# Side-chain changes in a nanobody designed against a DUF465 protein

A lone histidine is the only aromatic residue at this helical site on a DUF465 domain-containing protein from a Deltaproteobacteria bacterium. The rest of the site is rich in leucines and in charged and polar side chains. The binder was a 119-residue nanobody. All structures described here, and every rise, fall or tie, were computed rather than measured.

Target sequence: MSNWYNWEKELMERLAKEDEHFAELVKGHQALEEQLSRLSSQPYLRSEEEAEMRRLKREKLKLRDQIEEILRIRKNVVLPT

Starting nanobody: QVQLVESGGGLVQAGGSLRLSCGASGTISVILSMGWYRQASGKQRELVASIDLVGNTKYADSVKGRFTISRDNAKNTVYLQMNSLKPEDTAVYYCKAAIFSRGIGQSYWGQGTQVTVSS

Modelled complex:
């Protein structure tokens, strides 16, 4: 699954305190990871569950892209001095 | 574009029950969470209950044990079962959803549905 660099984790924590919308995106990404972990831990998946897992993986990547774009834009504003 | 439509509000006597529904429609890739907020006249809007993608729930202390949030992922619908209603539960109830669609996550609000609990 996705790993966050330490600088990303630190910036995400600060932004989530200040921006409720951003906090919801991060929580949503965590929930997607939890759902994917639950699906991947099953010893046998139905065809529909496999398709849903593939779909959720794609959406998680897109959500990560949105989070990373926000981090990139906000990097100079939120970094500690 | 996403729309949230609430239903199930109305007038009920204290001790009674109501079930609210909120359906999400439009261009939706993932519903990240859904929930209910309420606003009584002259008060600030407050969280009542929420449920996330994996089924984790959160409730306001004032409603624990009386209200139950649930969802139907196939219908993109969240429900709020309100039991043992009290006059202080009188408020406009708003559905809120955090929805990811077309690479963008956003929050949406319904129009609200009035719940009135008479003594």
């Amino acid at each position: 699954m996705s790993n966050w660099y330490n600088w990303e984790k630190e910036l995400m924590e600060r932004l989530a305190k200040e921006d409720e919308h951003f906090a919801e995106l991060v929580k949503g990404h965590q929930a997607l990871e939890e759902q994917l972990s639950r699906l991947s831990s099953q010893p046998y998946l139905r065809s529909e569950e496999e398709a849903e897992m593939r779909r959720l993986k794609r959406e998680k990547l897109k959500l990560r892209d949105q989070i990373e774009e926000i981090l990139r834009i906000r990097k100079n504003v939120v970094l500690p001095t | 574009q996403v729309q949230l439509v609430e239903s199930g509000g109305g007038l009920v006597q204290a001790g009674g029950s109501l079930r609210l529904s909120c359906g999400a429609s439009g261009t939706i890739s993932v519903i990240l969470s859904m929930g209910w907020y309420r606003q009584a006249s002259g008060k600030q809007r407050e969280l009542v209950a929420s449920i996330d993608l994996v089924g984790n729930t959160k409730y306001a202390d004032s409603v624990k044990g009386r209200f139950t949030i649930s969802r139907d992922n196939a219908k993109n619908t969240v429900y709020l079962q309100m039991n043992s209603l009290k006059p202080e539960d009188t408020a406009v109830y708003y559905c809120k959803a955090a929805i990811f669609s077309r690479g963008i996550g956003q929050s949406y609000w319904g129009q609200g549905t009035q719940v009135t609990v008479s003594s």

Residues were numbered sequentially along each chain, without an antibody numbering scheme. Each candidate was made from the best nanobody so far, called the template, and compared with it. The template stayed the same unless a change is described as carried forward.

## 1. Gly105 to Ala

Changing Gly105 to Ala in CDR3 made predicted affinity much lower. The glycine backbone had hydrogen-bonded to target His21 and Gln66, whereas alanine kept only the Gln66 bond. A new bond from binder Tyr37 to target Glu20 did not compensate. Even a methyl group may have disturbed the loop's fit.

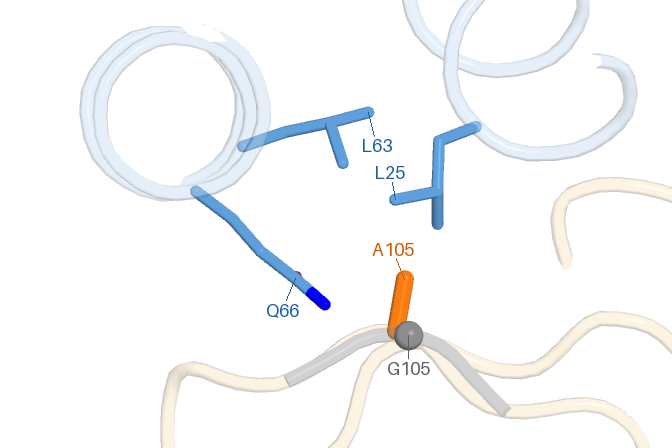
Gly105 to Ala near target Leu25, Leu63 and Gln66, with the old side chain gray, the new one orange and target residues blue in all close-ups. These views use one predicted model apiece and draw its polar contacts as dashes; only those that persist from model to model count as bonds in the text.

## 2. Gly105 to Asp

The Gly105 to Asp candidate ranked far lower. It could not be placed reliably on the target, so its contacts were unknown. As with alanine, a side chain may have hindered the backbone's approach to target His21.

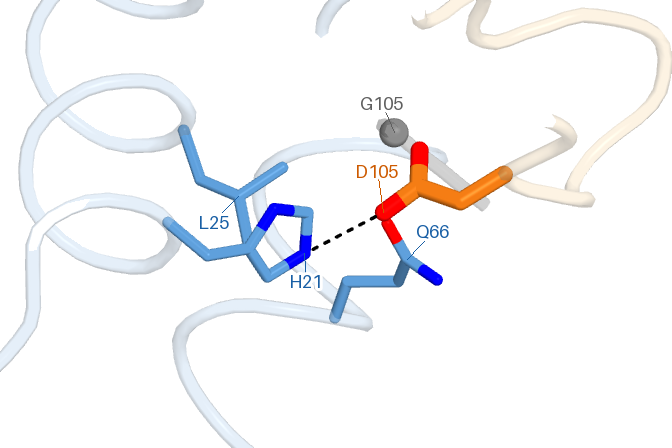
Gly105 to Asp near target His21, Leu25 and Gln66.

## 3. Phe100 to His

Phe100 to His in CDR3 left predicted affinity essentially unchanged. Phenylalanine had rested against target Glu59, Lys62 and Leu63. In a shifted pose, the more polar histidine lay against target His21, Leu25 and Gln66 and hydrogen-bonded to the His21 backbone. CDR1 also exchanged partners, and the gains and losses apparently balanced.

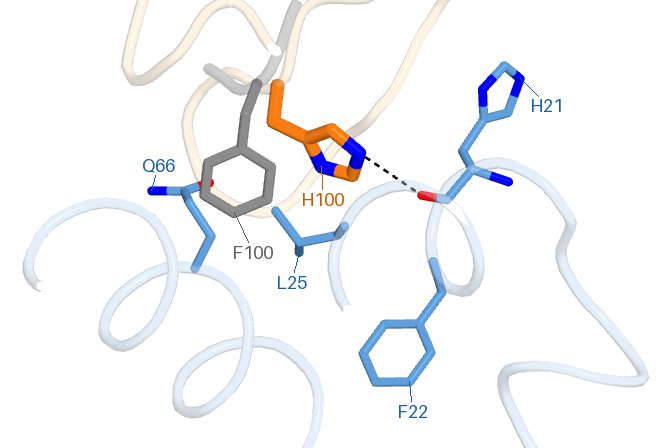
Phe100 to His near target His21, Phe22, Leu25 and Gln66, with the template superposed on the new pose.

## 4. Val54 to Tyr and Lys58 to Asp

Together, Val54 to Tyr and Lys58 to Asp in CDR2 were predicted to stabilize the complex, and both were carried forward. Valine had touched target Glu34 and Gln35. Tyrosine packed against Glu34 and Arg38, whose long side chains can suit a flat ring, and its backbone hydrogen-bonded to Arg38. Binder Asp52 also gained contact with target Ala31. Neither residue at position 58 touched the target consistently, but the pairing prevented crediting either change alone.

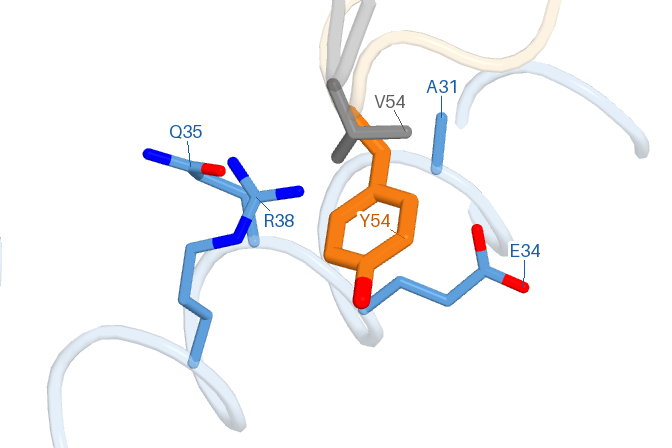
Val54 to Tyr near target Ala31, Glu34, Gln35 and Arg38.

## 5. Leu32 to Tyr

Changing the binder's Leu32 to Tyr in CDR1 was expected to hurt badly. Leucine had nestled against the target's Gly28, Leu32 and Leu63, while the tyrosine candidate had no dependable pose. That nonpolar patch may have been too tight for a larger ring bearing a hydroxyl.

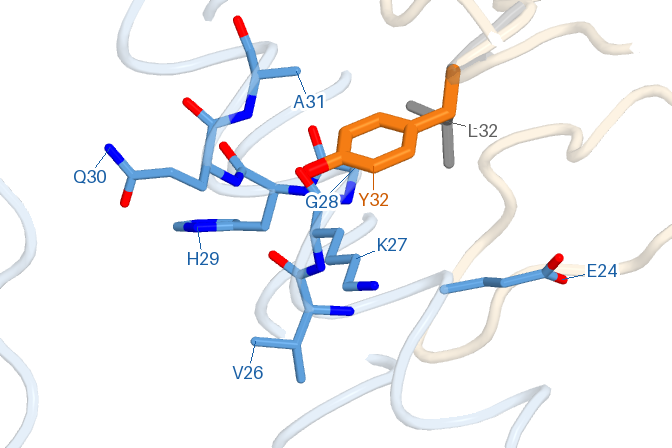
Binder Leu32 to Tyr, superposed on the template's pose, near target Glu24, Lys27, Gly28 and Ala31.

## 6. Gly103 to Ala

With Gly103 to Ala in CDR3, predicted affinity was far lower. Glycine had only grazed target Lys62 and Gln66. The nanobody now adopted a different pose, with alanine against target Ile70 and Ile73. The original loop shape may have needed backbone angles that glycine adopts most easily.

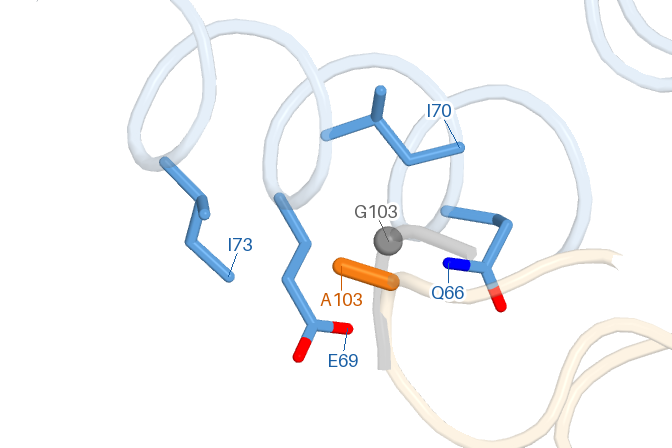
Gly103 to Ala near target Gln66, Glu69, Ile70 and Ile73, with the template superposed on the new pose.

## 7. Val30 to Trp and Ser107 to Asn

Val30 to Trp in CDR1, combined with Ser107 to Asn in CDR3, was predicted to destabilize the complex severely. Valine had leaned on target Glu59, and serine had hydrogen-bonded to target Glu24. No reliable arrangement emerged with the larger replacements, and either or both could have been responsible.

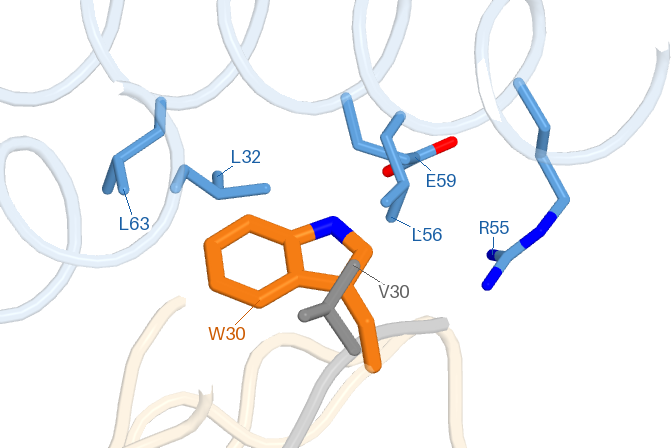
Val30 to Trp, superposed on the template's pose, near target Leu32, Arg55, Leu56, Glu59 and Leu63.

## 8. Ala98 to Phe

Ala98 to Phe in CDR3 gave higher predicted affinity and was carried forward. Alanine had scarcely reached target Glu24, but phenylalanine packed against His21, Glu24 and Leu25. The ring probably filled unused space, covering the histidine and a nonpolar leucine while leaving the other contacts intact.

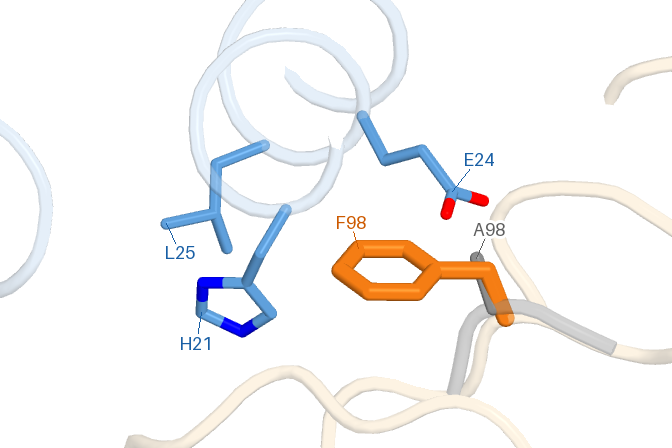
Ala98 to Phe near target His21, Glu24 and Leu25.

## 9. Val30 to Tyr

Val30 to Tyr in CDR1 ranked much lower. Valine's contact with target Glu59 gave way to an uncertain pose. Alongside the tryptophan candidate, this suggested too little room here for a large aromatic side chain.

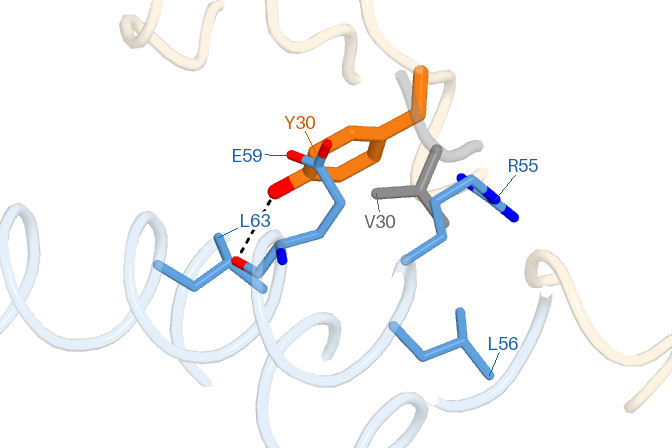
Val30 to Tyr near target Arg55, Leu56, Glu59 and Leu63.

## 10. Gly105 to Glu

Predicted affinity was far lower after changing Gly105 to Glu. Glycine's backbone bonds to target His21 and Gln66 could not be confirmed, because the pose was unreliable. Lengthening the acidic side chain thus offered no rescue.

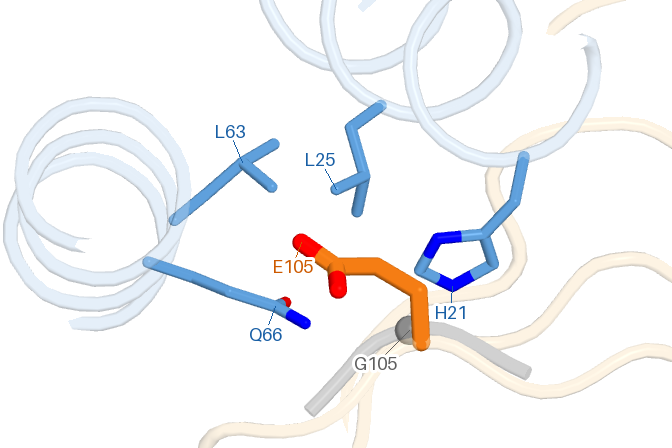
Gly105 to Glu, superposed on the template's pose, near target His21, Leu25, Leu63 and Gln66.

## 11. Gly105 to Tyr

Gly105 to Tyr was expected to hurt considerably. Tyrosine hydrogen-bonded to target Glu59, touched Leu63 and kept the backbone bond to Gln66, but lost glycine's bond to His21. Binder Tyr54 also lost its bond to target Arg38. Small, acidic and aromatic replacements had all fared poorly, suggesting that this position worked best without a side chain.

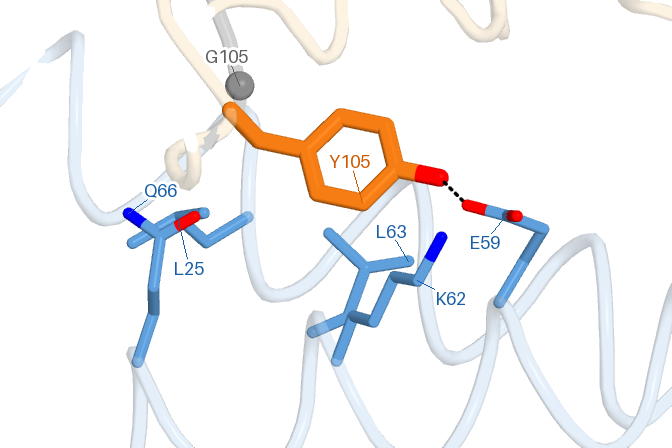
Gly105 to Tyr near target Leu25, Glu59, Lys62, Leu63 and Gln66.

## 12. Asp52 to Glu

Asp52 to Glu in CDR2 was predicted to destabilize the complex. Aspartate had touched target Ala31 while sitting near the like-charged Glu34. The longer glutamate instead formed a salt bridge with target Lys27. However, hydrogen bonds from binder Tyr54 to target Arg38 and from binder Asn56 to target Glu34 disappeared, which may have outweighed the better charge pairing.

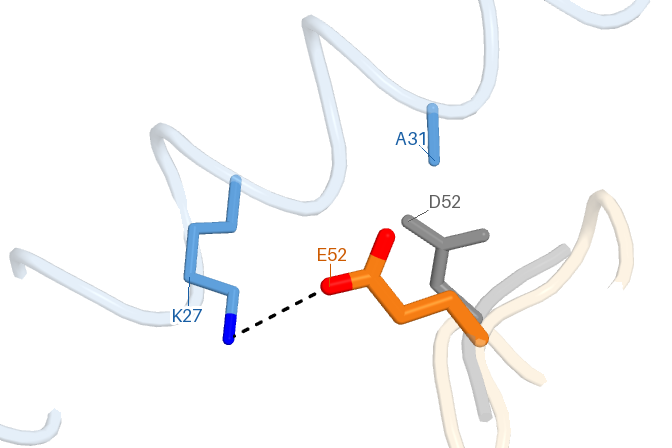
Asp52 to Glu near target Lys27 and Ala31.

## 13. Tyr54 to Trp

The candidate carrying Tyr54 to Trp in CDR2 ranked far lower. Tryptophan still lay against target Arg38, but traded Glu34 for Gln35 and lacked tyrosine's backbone bond to Arg38. The bulkier ring probably seated differently, so aromatic character alone seemed insufficient.

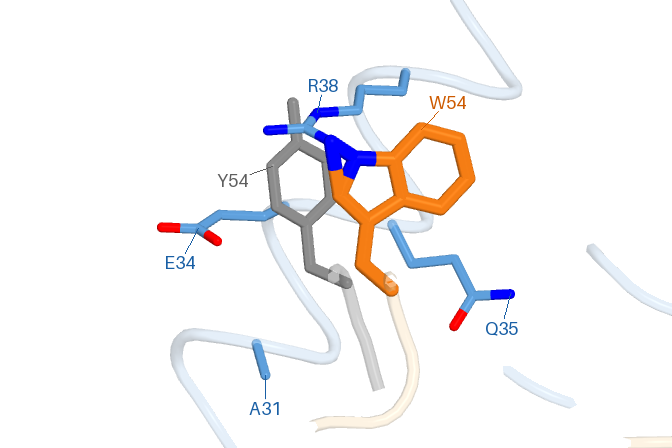
Tyr54 to Trp near target Ala31, Glu34, Gln35 and Arg38.

## 14. Lys96 to His

Lys96 to His in CDR3 was predicted to destabilize the complex greatly. Lysine had formed salt bridges with target Glu20 and Glu24, and without it no convincing pose was found. Histidine, shorter and mostly uncharged at neutral pH, was probably a poor partner for these acids.

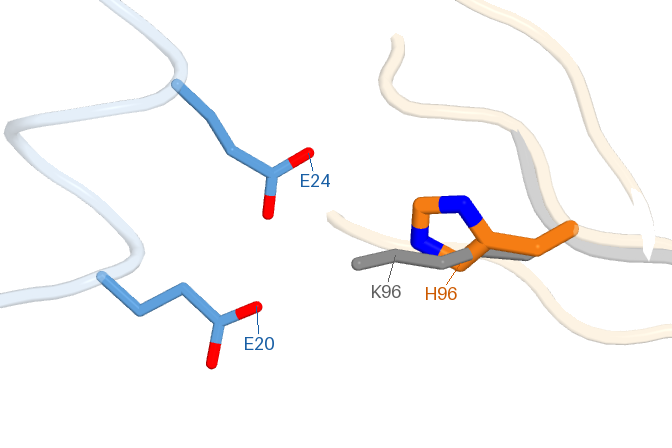
Lys96 to His, superposed on the template's pose, near target Glu20 and Glu24.

## 15. Ile104 to Val

Ile104 to Val in CDR3 ranked about level with the template. Both residues merely brushed target Gln66, so trimming the side chain presumably removed little from the interface.

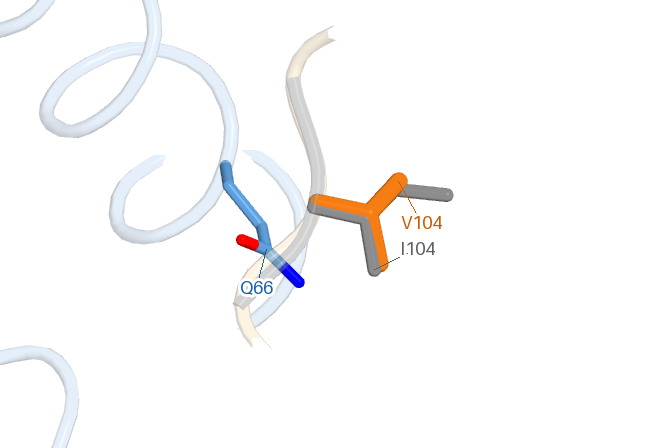
Ile104 to Val near target Gln66.

## 16. Phe100 to Tyr

Phe100 to Tyr in CDR3 resulted in lower predicted affinity. Tyrosine kept phenylalanine's packing against target Lys62 and Leu63, reached Leu25, and hydrogen-bonded to Gln66 and the backbones of Lys62 and Leu63. Meanwhile, binder Gly105 lost its bond to target Gln66. That loss, or the cost of burying a hydroxyl, may have exceeded the gains.

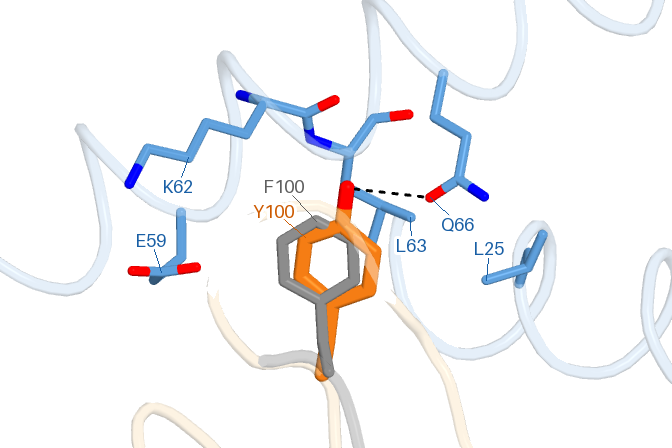
Phe100 to Tyr near target Leu25, Glu59, Lys62, Leu63 and Gln66.

## 17. Tyr54 to Gln

Tyr54 to Gln in CDR2 was expected to hurt. Glutamine retained contact with target Glu34 but lost both the packing and the backbone bond to Arg38. Binder Asn56 also lost its bond to target Glu34. With the tryptophan result, this suggested that tyrosine's shape helped position the surrounding loop.

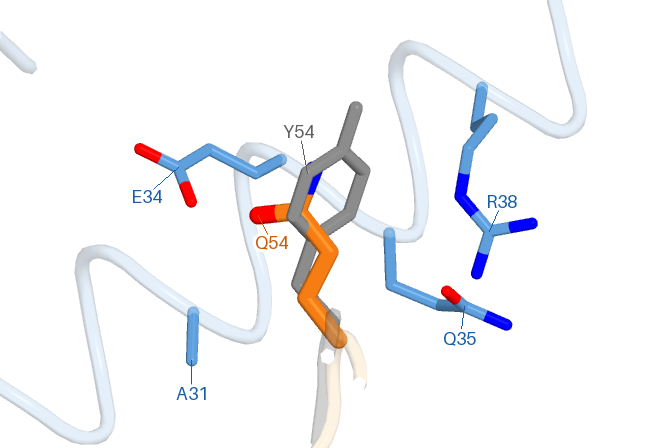
Tyr54 to Gln near target Ala31, Glu34, Gln35 and Arg38.

## What the predictions favored

The best design was candidate 8, carrying Val54 to Tyr, Lys58 to Asp and Ala98 to Phe. It ranked far higher than the starting nanobody, and its interface was modelled with confidence.

Final nanobody: QVQLVESGGGLVQAGGSLRLSCGASGTISVILSMGWYRQASGKQRELVASIDLYGNTDYADSVKGRFTISRDNAKNTVYLQMNSLKPEDTAVYYCKAFIFSRGIGQSYWGQGTQVTVSS

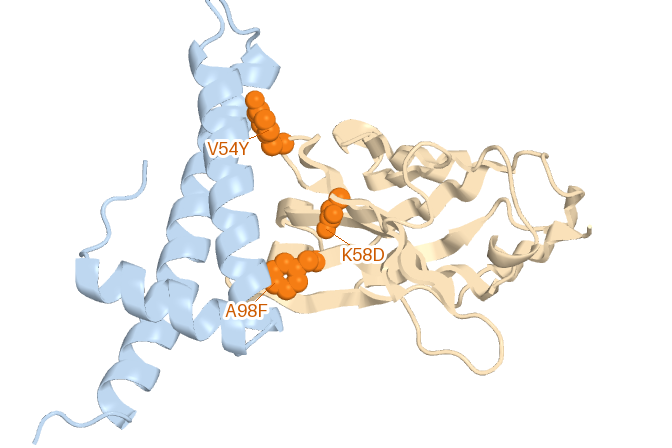
The final complex, with the target pale blue, the binder pale orange and side chains that differ from the start as orange spheres.

Around target His21, the predictions favored a CDR3 with phenylalanine at 98 covering His21, Glu24 and Leu25, a long positive side chain at 96 pairing with Glu20 and Glu24, and glycine at 105 bonding through its backbone to His21 and Gln66. Binder Phe100 covered target Lys62 and Leu63, although histidine ranked similarly in a shifted pose. In CDR2, tyrosine was preferred at 54, against target Glu34 and Arg38, and aspartate over glutamate at 52. In CDR1, aliphatic side chains were preferred, with binder Val30 on target Glu59 and binder Leu32 on target Gly28 and Leu63.

The predictions argued against side chains at binder positions 103 and 105, large rings at 30 and 32, and loss of the charge at 96. They also disfavored new salt bridges or hydrogen bonds that came at the expense of existing backbone bonds.